# Nanobody variants against a DUF306 domain-containing protein

The target is a DUF306 domain-containing protein from Nonlabens.

Target sequence: MKARILFFSLMALAFVSCQELEDINGSYEVVTVDGQDMTGEGITINIDMSEKGNSISGNNSCNQYSGNFKNPEGNEVDMGPMMGTKIYCVEKAQIEKKYMTQLALVKKAELKKNYLRLMDEDGNVLIKAKRVDE

Starting nanobody, numbered sequentially along the chain: EVQLVESGGGVVQPGGSLRLSCAASGFTFSDHIMYWYRQAAGIERELIAAIFQDGGTGYVDSVKGRFTISRDNSENTMYLQMNSLRAEDTGLYYCATRAKNPRGFQNLYWGQGTLVTVSS

Predicted starting complex, target first:
Amino acid sequence: MKARILFFSLMALAFVSCQELEDINGSYEVVTVDGQDMTGEGITINIDMSEKGNSISGNNSCNQYSGNFKNPEGNEVDMGPMMGTKIYCVEKAQIEKKYMTQLALVKKAELKKNYLRLMDEDGNVLIKAKRVDE
Amino acid sequence: EVQLVESGGGVVQPGGSLRLSCAASGFTFSDHIMYWYRQAAGIERELIAAIFQDGGTGYVDSVKGRFTISRDNSENTMYLQMNSLRAEDTGLYYCATRAKNPRGFQNLYWGQGTLVTVSS
Repeated sequence: MKARILFFSLMALAFVSCQELEDINGSYEVVTVDGQDMTGEGITINIDMSEKGNSISGNNSCNQYSGNFKNPEGNEVDMGPMMGTKIYCVEKAQIEKKYMTQLALVKKAELKKNYLRLMDEDGNVLIKAKRVDE
Repeated sequence: EVQLVESGGGVVQPGGSLRLSCAASGFTFSDHIMYWYRQAAGIERELIAAIFQDGGTGYVDSVKGRFTISRDNSENTMYLQMNSLRAEDTGLYYCATRAKNPRGFQNLYWGQGTLVTVSS
């Protein structure tokens, strides 16, 4: 009994240091950015993860964006530079800027109850998005 | 139904040029963003260029100024003009787009790829 508890404890400690990213593939609608409600602003995220590579894409309310990212280990995310259109949308400029700024700070990701949570290194939620794959 | 067929790959010397084509079918081409990805041996696929519905383009830094993405909506065809090729440009080149799968989810679809080899 004691030896089984010790093995379990050692295995648990090992896994605590390296959490696996859940399958976050799919499409999402952004609901908050840096704690601000942005539901209905038309901000979208598409995640395409595979053994051959990972990409993120979507609409930032005005412009389309696309980029590569890496998943070095666990739930860590290393966002590459984003490419996108450069349409000027007067009424959307601040929303677009806030979203793209927060996206660039993402270091971790998790999926909880159909919400994708994109977080900084400390686990603060920068972007929250609802899964829309029905 | 989404079909993407790359062509135009080959062997070239450093400094040379190639033009890749991507023939598309099974979706309304003009309504979709089209992408080029590259996969070198032992490396994950990397998005390198995108062309949007309005003709706007984007590139990663490693190809910017050397590669030009373009589209012909009347021919349902996307192109990648690759100039000043380098050894590190060697790899499989894929065209891609996002479209709904039969279950209604948005997926990224690729073609089979076309091989580009840059060697002296």

Every structure here is a computed model of the complex, and every binding outcome is predicted from such models rather than measured.

## CDR2 and the target's surface around T85

D54H, in the nanobody's CDR2, gives a poorer predicted binder than the starting sequence. The aspartate only grazes target T85 and I87. The histidine variant cannot be placed reliably on the target, so there are no new contacts to explain the loss.

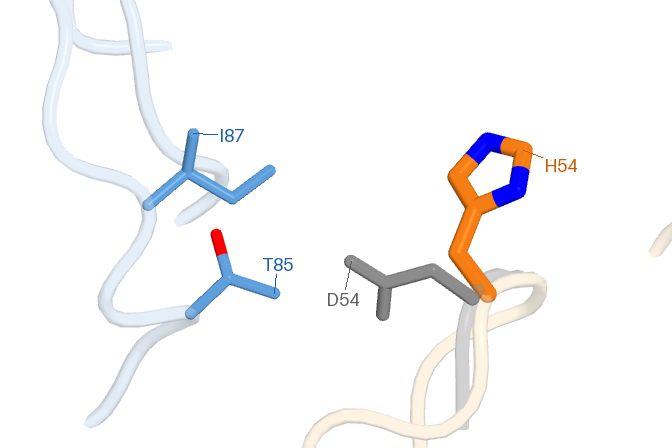
D54H beside target T85 and I87, with the old side chain in gray, the new one in orange and target residues in blue. Here and below, any dashes link polar atoms that lie close in one sampled model; only those that persist from model to model count as bonds in the text.

With F52H, in the same loop, the nanobody is a far poorer predicted binder. The phenylalanine lies against target Q64, G84 and T85, bridging a strand and a loop, whereas the variant has no trustworthy pose. Histidine is smaller and more polar, and probably covers this patch less well.

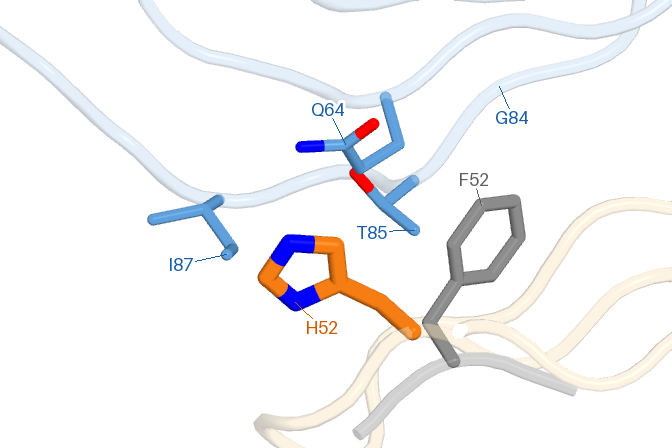
F52H with target Q64, G84, T85 and I87.

D54I leaves predicted binding about where it was. Isoleucine rests against target T85 and I87, which the aspartate hardly reaches, but the added packing brings no evident benefit. The starting design remains the parent sequence.

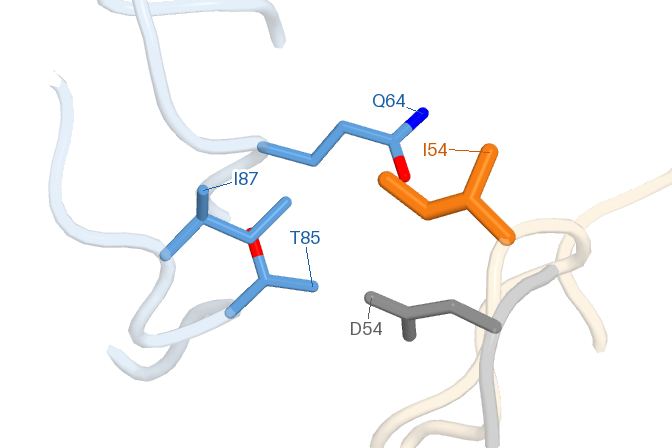
D54I with target Q64, T85 and I87.

## CDR3 and the target's C-terminus

F105R makes a better predicted binder and becomes the parent sequence. The CDR3 phenylalanine sits against target D133 and E134, acidic neighbors that should suit a positive side chain. Yet the modeled arginine forms no salt bridge at this stage and lies near target R131, a like charge. General attraction to the acidic tail may help, but the contacts do not establish it.

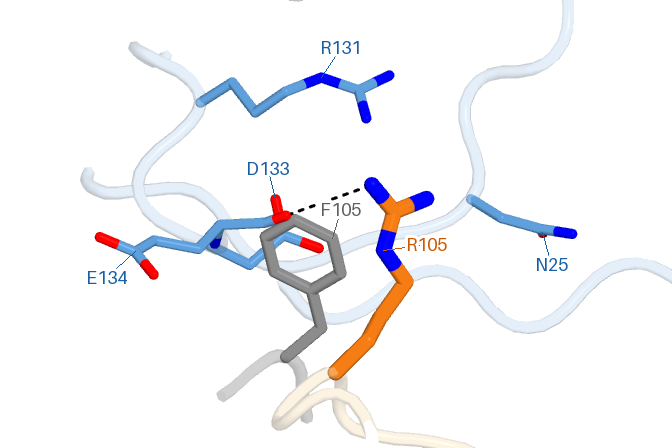
F105R with target N25, R131, D133 and E134.

## CDR2 and CDR3 across the target's strands

The F52N variant is a much poorer predicted binder than the new parent sequence. It gives up the ring that covers target Q64, G84 and T85, and no dependable pose emerges. A short, polar amide seems an inadequate substitute for that broad nonpolar face.

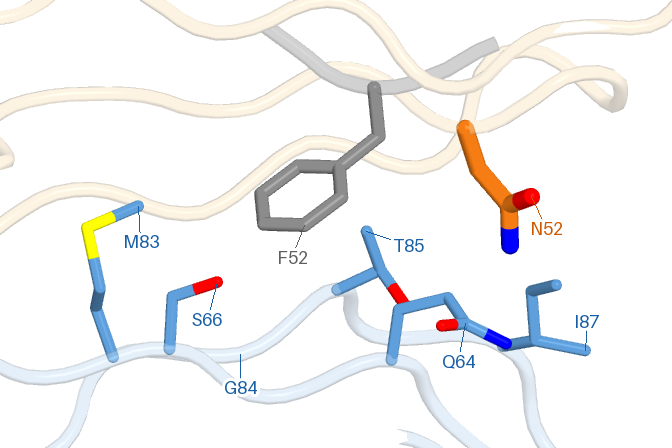
F52N with target Q64, S66, M83, G84, T85 and I87.

R98Y, in CDR3, also yields a far poorer predicted binder. Arginine lies along target N46, hydrogen-bonds to it and forms a salt bridge with target D48. Tyrosine cannot supply that charge pair, and the variant's placement is too uncertain to show anything in exchange.

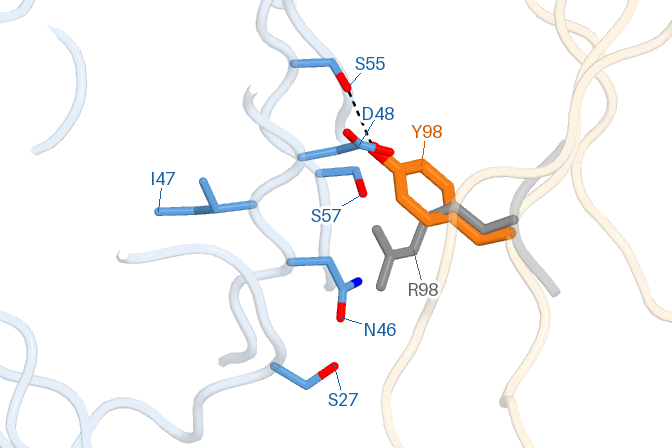
R98Y with target S27, N46, I47, D48, S55 and S57.

R98W produces a better predicted binder and joins F105R in the parent sequence. Tryptophan gives up the salt bridge and the hydrogen bond to target N46, but spreads over two target strands, N46 to D48 and S55 to S57, and hydrogen-bonds to S57. Nearby, binder R105 now meets target D133, binder Q106 meets target N46, and binder L108 gains a backbone hydrogen bond to target D48. Given the tyrosine result, aromaticity alone is unlikely to be the reason; the indole's size and hydrogen-bonding geometry probably matter.

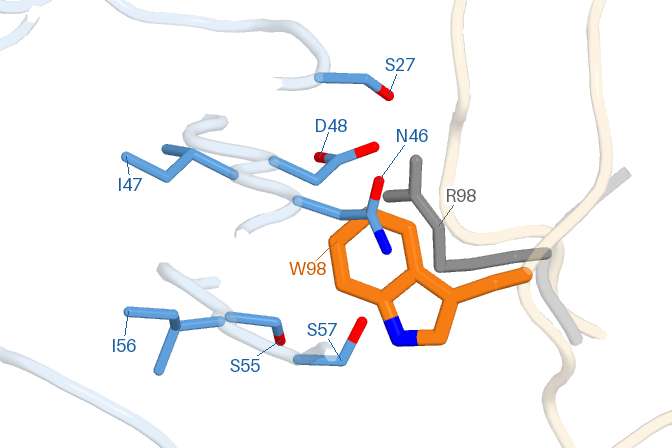
R98W with target S27, N46 to D48 and S55 to S57.

F52Y is neither a better nor a poorer predicted binder. Tyrosine preserves the packing against target Q64, G84 and T85 and adds a hydrogen bond to the G84 backbone, while binder R103 and R105 gain salt bridges to target E134. These additions bring no net gain, suggesting that the shared six-membered ring is what counts. The parent sequence keeps phenylalanine.

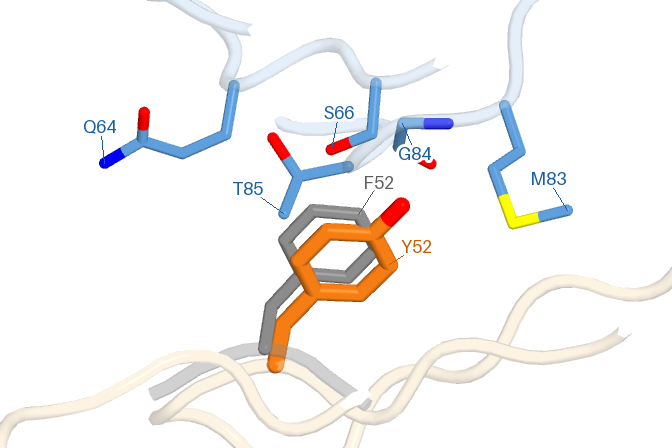
F52Y with target Q64, S66, M83, G84 and T85.

A poorer predicted binder results from L108H in CDR3. Leucine leans on target D48 and makes a backbone hydrogen bond to it. Histidine still touches and hydrogen-bonds to D48, and binder W110 adds a bond to it too. However, packing is lost between binder A50 and target M83, binder F52 and target Q64, and binder W98 and target I56. The new polar arrangement may come at the expense of the wider fit.

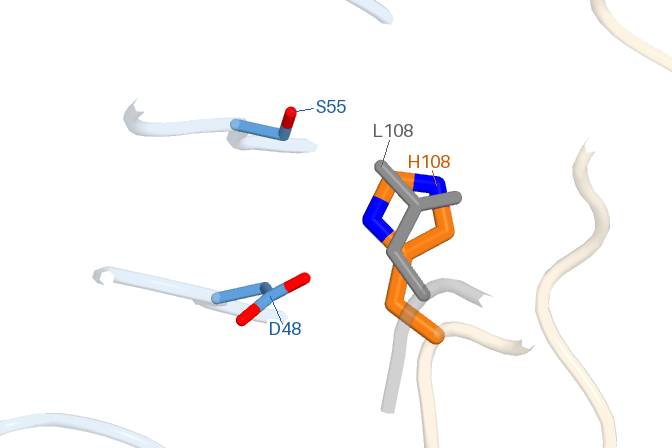
L108H with target D48 and S55.

F52H, now on the R98W/F105R parent sequence, is again a far poorer predicted binder. The phenyl ring over target Q64, G84 and T85 is gone, and the model settles on no reliable arrangement. The altered CDR3 apparently cannot compensate.

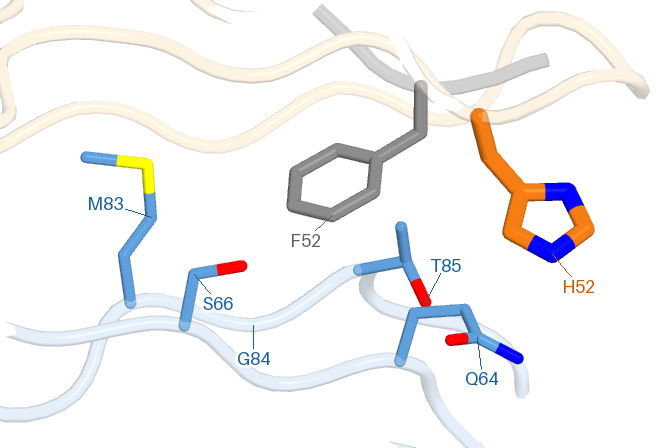
F52H with target Q64, S66, M83, G84 and T85.

## CDR3 around target D48 and E134

N107Q is a better predicted binder, and the mutation is carried forward. Glutamine extends the same amide by one methylene, but both residues only brush target D48. Elsewhere, binder R105 loses its contact with target N25. Neither observation explains the improvement.

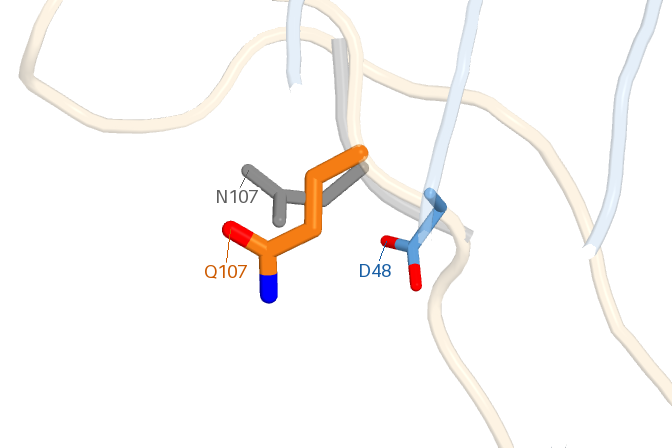
N107Q beside target D48.

K100R makes no appreciable difference to predicted binding and is not kept. Both side chains are positive, and neither holds a persistent contact with the target, which fits a neutral result.

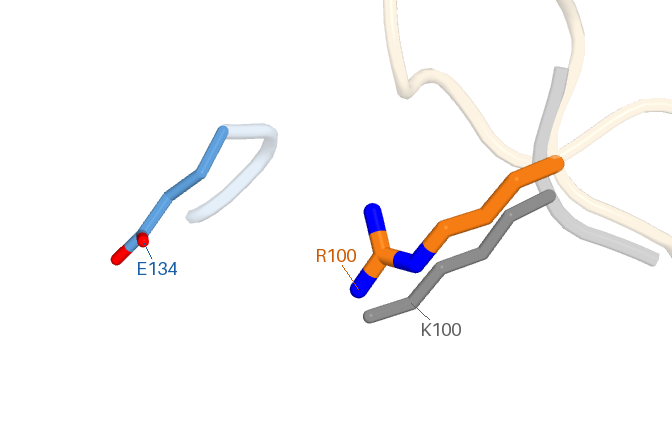
K100R with target E134.

The G104A variant is predicted to bind about as well as the parent sequence. Alanine, like glycine, just skims target E134. The loop seems to have room for a methyl group without profiting from it, and glycine stays.

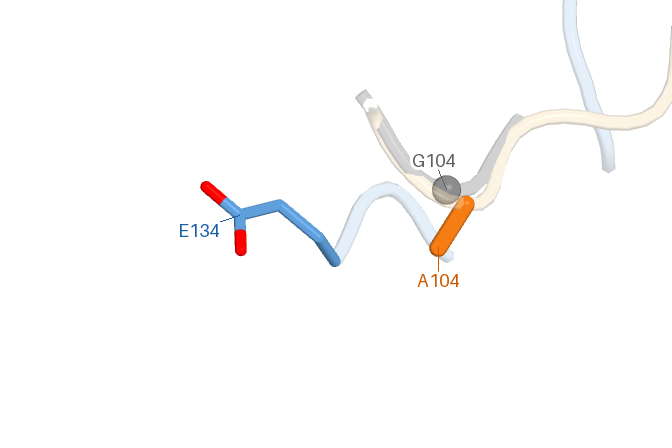
G104A with target E134.

L108V gives a poorer predicted binder. Valine retains both the packing and the backbone hydrogen bond at target D48, so the visible losses are in the framework. Binder E44 leaves target G53, and the backbone hydrogen bonds from binder R45 to target K52 and from binder L47 to target N68 disappear. As with histidine, replacing this leucine disturbs contacts elsewhere, suggesting that its shape helps seat the whole nanobody.

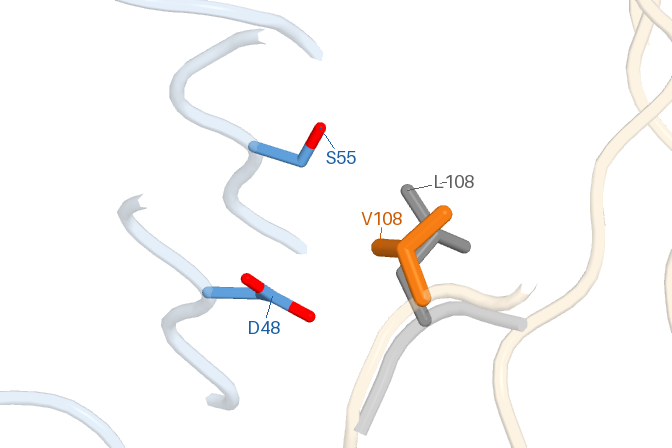
L108V with target D48 and S55.

## CDR2 against target Q64 and the M83 loop

With N107Q in the parent sequence, F52H is still a far poorer predicted binder. This time there is a pose to inspect: histidine reaches target Q64 and T85 but lacks phenylalanine's packing against G84. Binder L47 also loses target G67, although binder R45 gains a backbone hydrogen bond to target N68. Glycine leaves its backbone exposed, and a phenyl ring may cover that flat surface better than an imidazole.

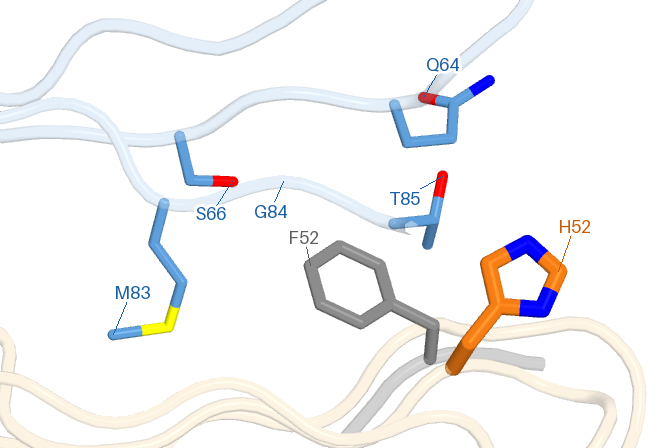
F52H with target Q64, S66, M83, G84 and T85.

F52Q likewise makes a much poorer predicted binder. Glutamine keeps contact with target Q64 and T85 and even hydrogen-bonds to T85, but it too misses G84. The salt bridge that binder R105 makes with target D133 in the parent sequence is also lost. A hydrogen bond appears to be no replacement for the ring.

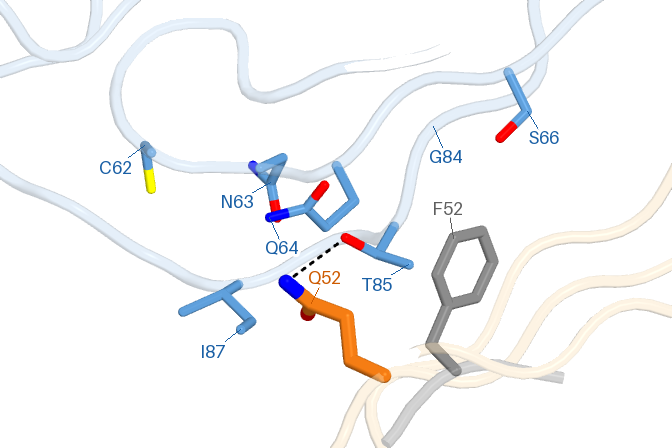
F52Q with target C62 to Q64, S66, G84, T85 and I87.

Q53P turns the parent sequence into a poorer predicted binder. Glutamine has only a glancing contact with target Q64, and proline has no lasting contact at all. In the framework, binder E44 parts from target G53, and binder R45 loses its main-chain hydrogen bond with target K52. Proline's restricted backbone may reshape CDR2 enough to shift the nanobody.

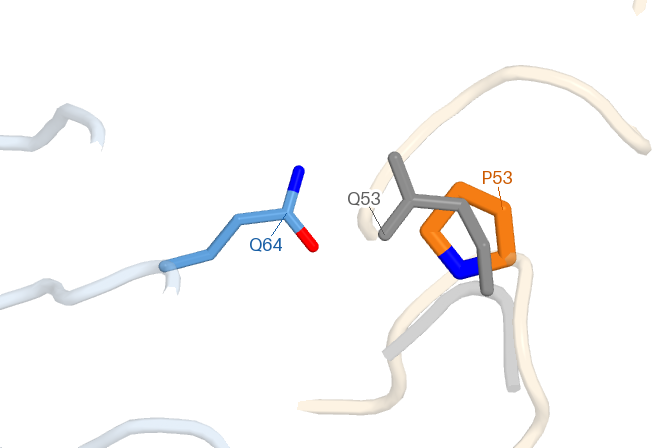
Q53P beside target Q64.

G58V is a far poorer predicted binder. Valine presses against target M83, which glycine scarcely meets, but the hydrogen bond from binder Y37 to target S55 is lost. So are the binder E44 contact with target G53 and the main-chain bond between binder R45 and target K52. The added bulk plausibly acts as a wedge, lifting the framework away.

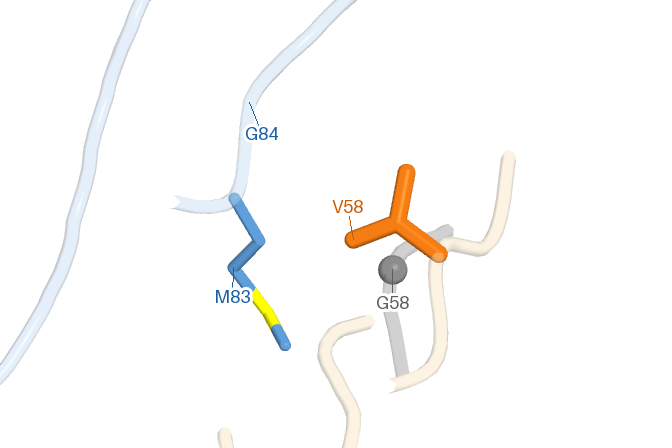
G58V with target M83 and G84.

## The interface as a whole

The best design carries R98W/F105R/N107Q. It is a far better predicted binder than the starting nanobody, though confidence in its modeled interface is only moderate.

Final sequence: EVQLVESGGGVVQPGGSLRLSCAASGFTFSDHIMYWYRQAAGIERELIAAIFQDGGTGYVDSVKGRFTISRDNSENTMYLQMNSLRAEDTGLYYCATWAKNPRGRQQLYWGQGTLVTVSS

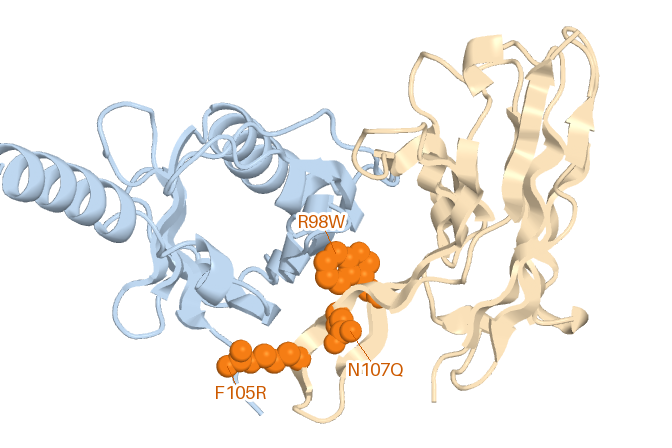
The final complex, with the target in pale blue, the binder in pale orange and the R98W/F105R/N107Q side chains as orange spheres.

The predictions favor two aromatic anchors on the binder. Position 52 wants phenylalanine or tyrosine over target Q64, G84 and T85, while histidine, asparagine and glutamine are all strongly disfavored. Position 98 does best with tryptophan spanning the target's N46 to D48 and S55 to S57 strands, with arginine behind it and tyrosine far behind.

Around these anchors, the models prefer leucine at binder position 108 against target D48, arginine at 105 beside the target's acidic tail and, for unclear reasons, glutamine at 107. The conservative mutations at binder positions 100 and 104 change little, and position 54 accepts isoleucine more readily than histidine.

The rest of the modeled interface comes from binder I33 and Y35 in CDR1, against target Q64 and S66, and from framework residues Y37, E44, R45 and L47. None of these is mutated here, but several poorer variants lose framework contacts. The predictions therefore favor keeping that face seated: retain glycine at binder position 58, avoid proline at 53, and be wary of a new local contact that costs established ones elsewhere.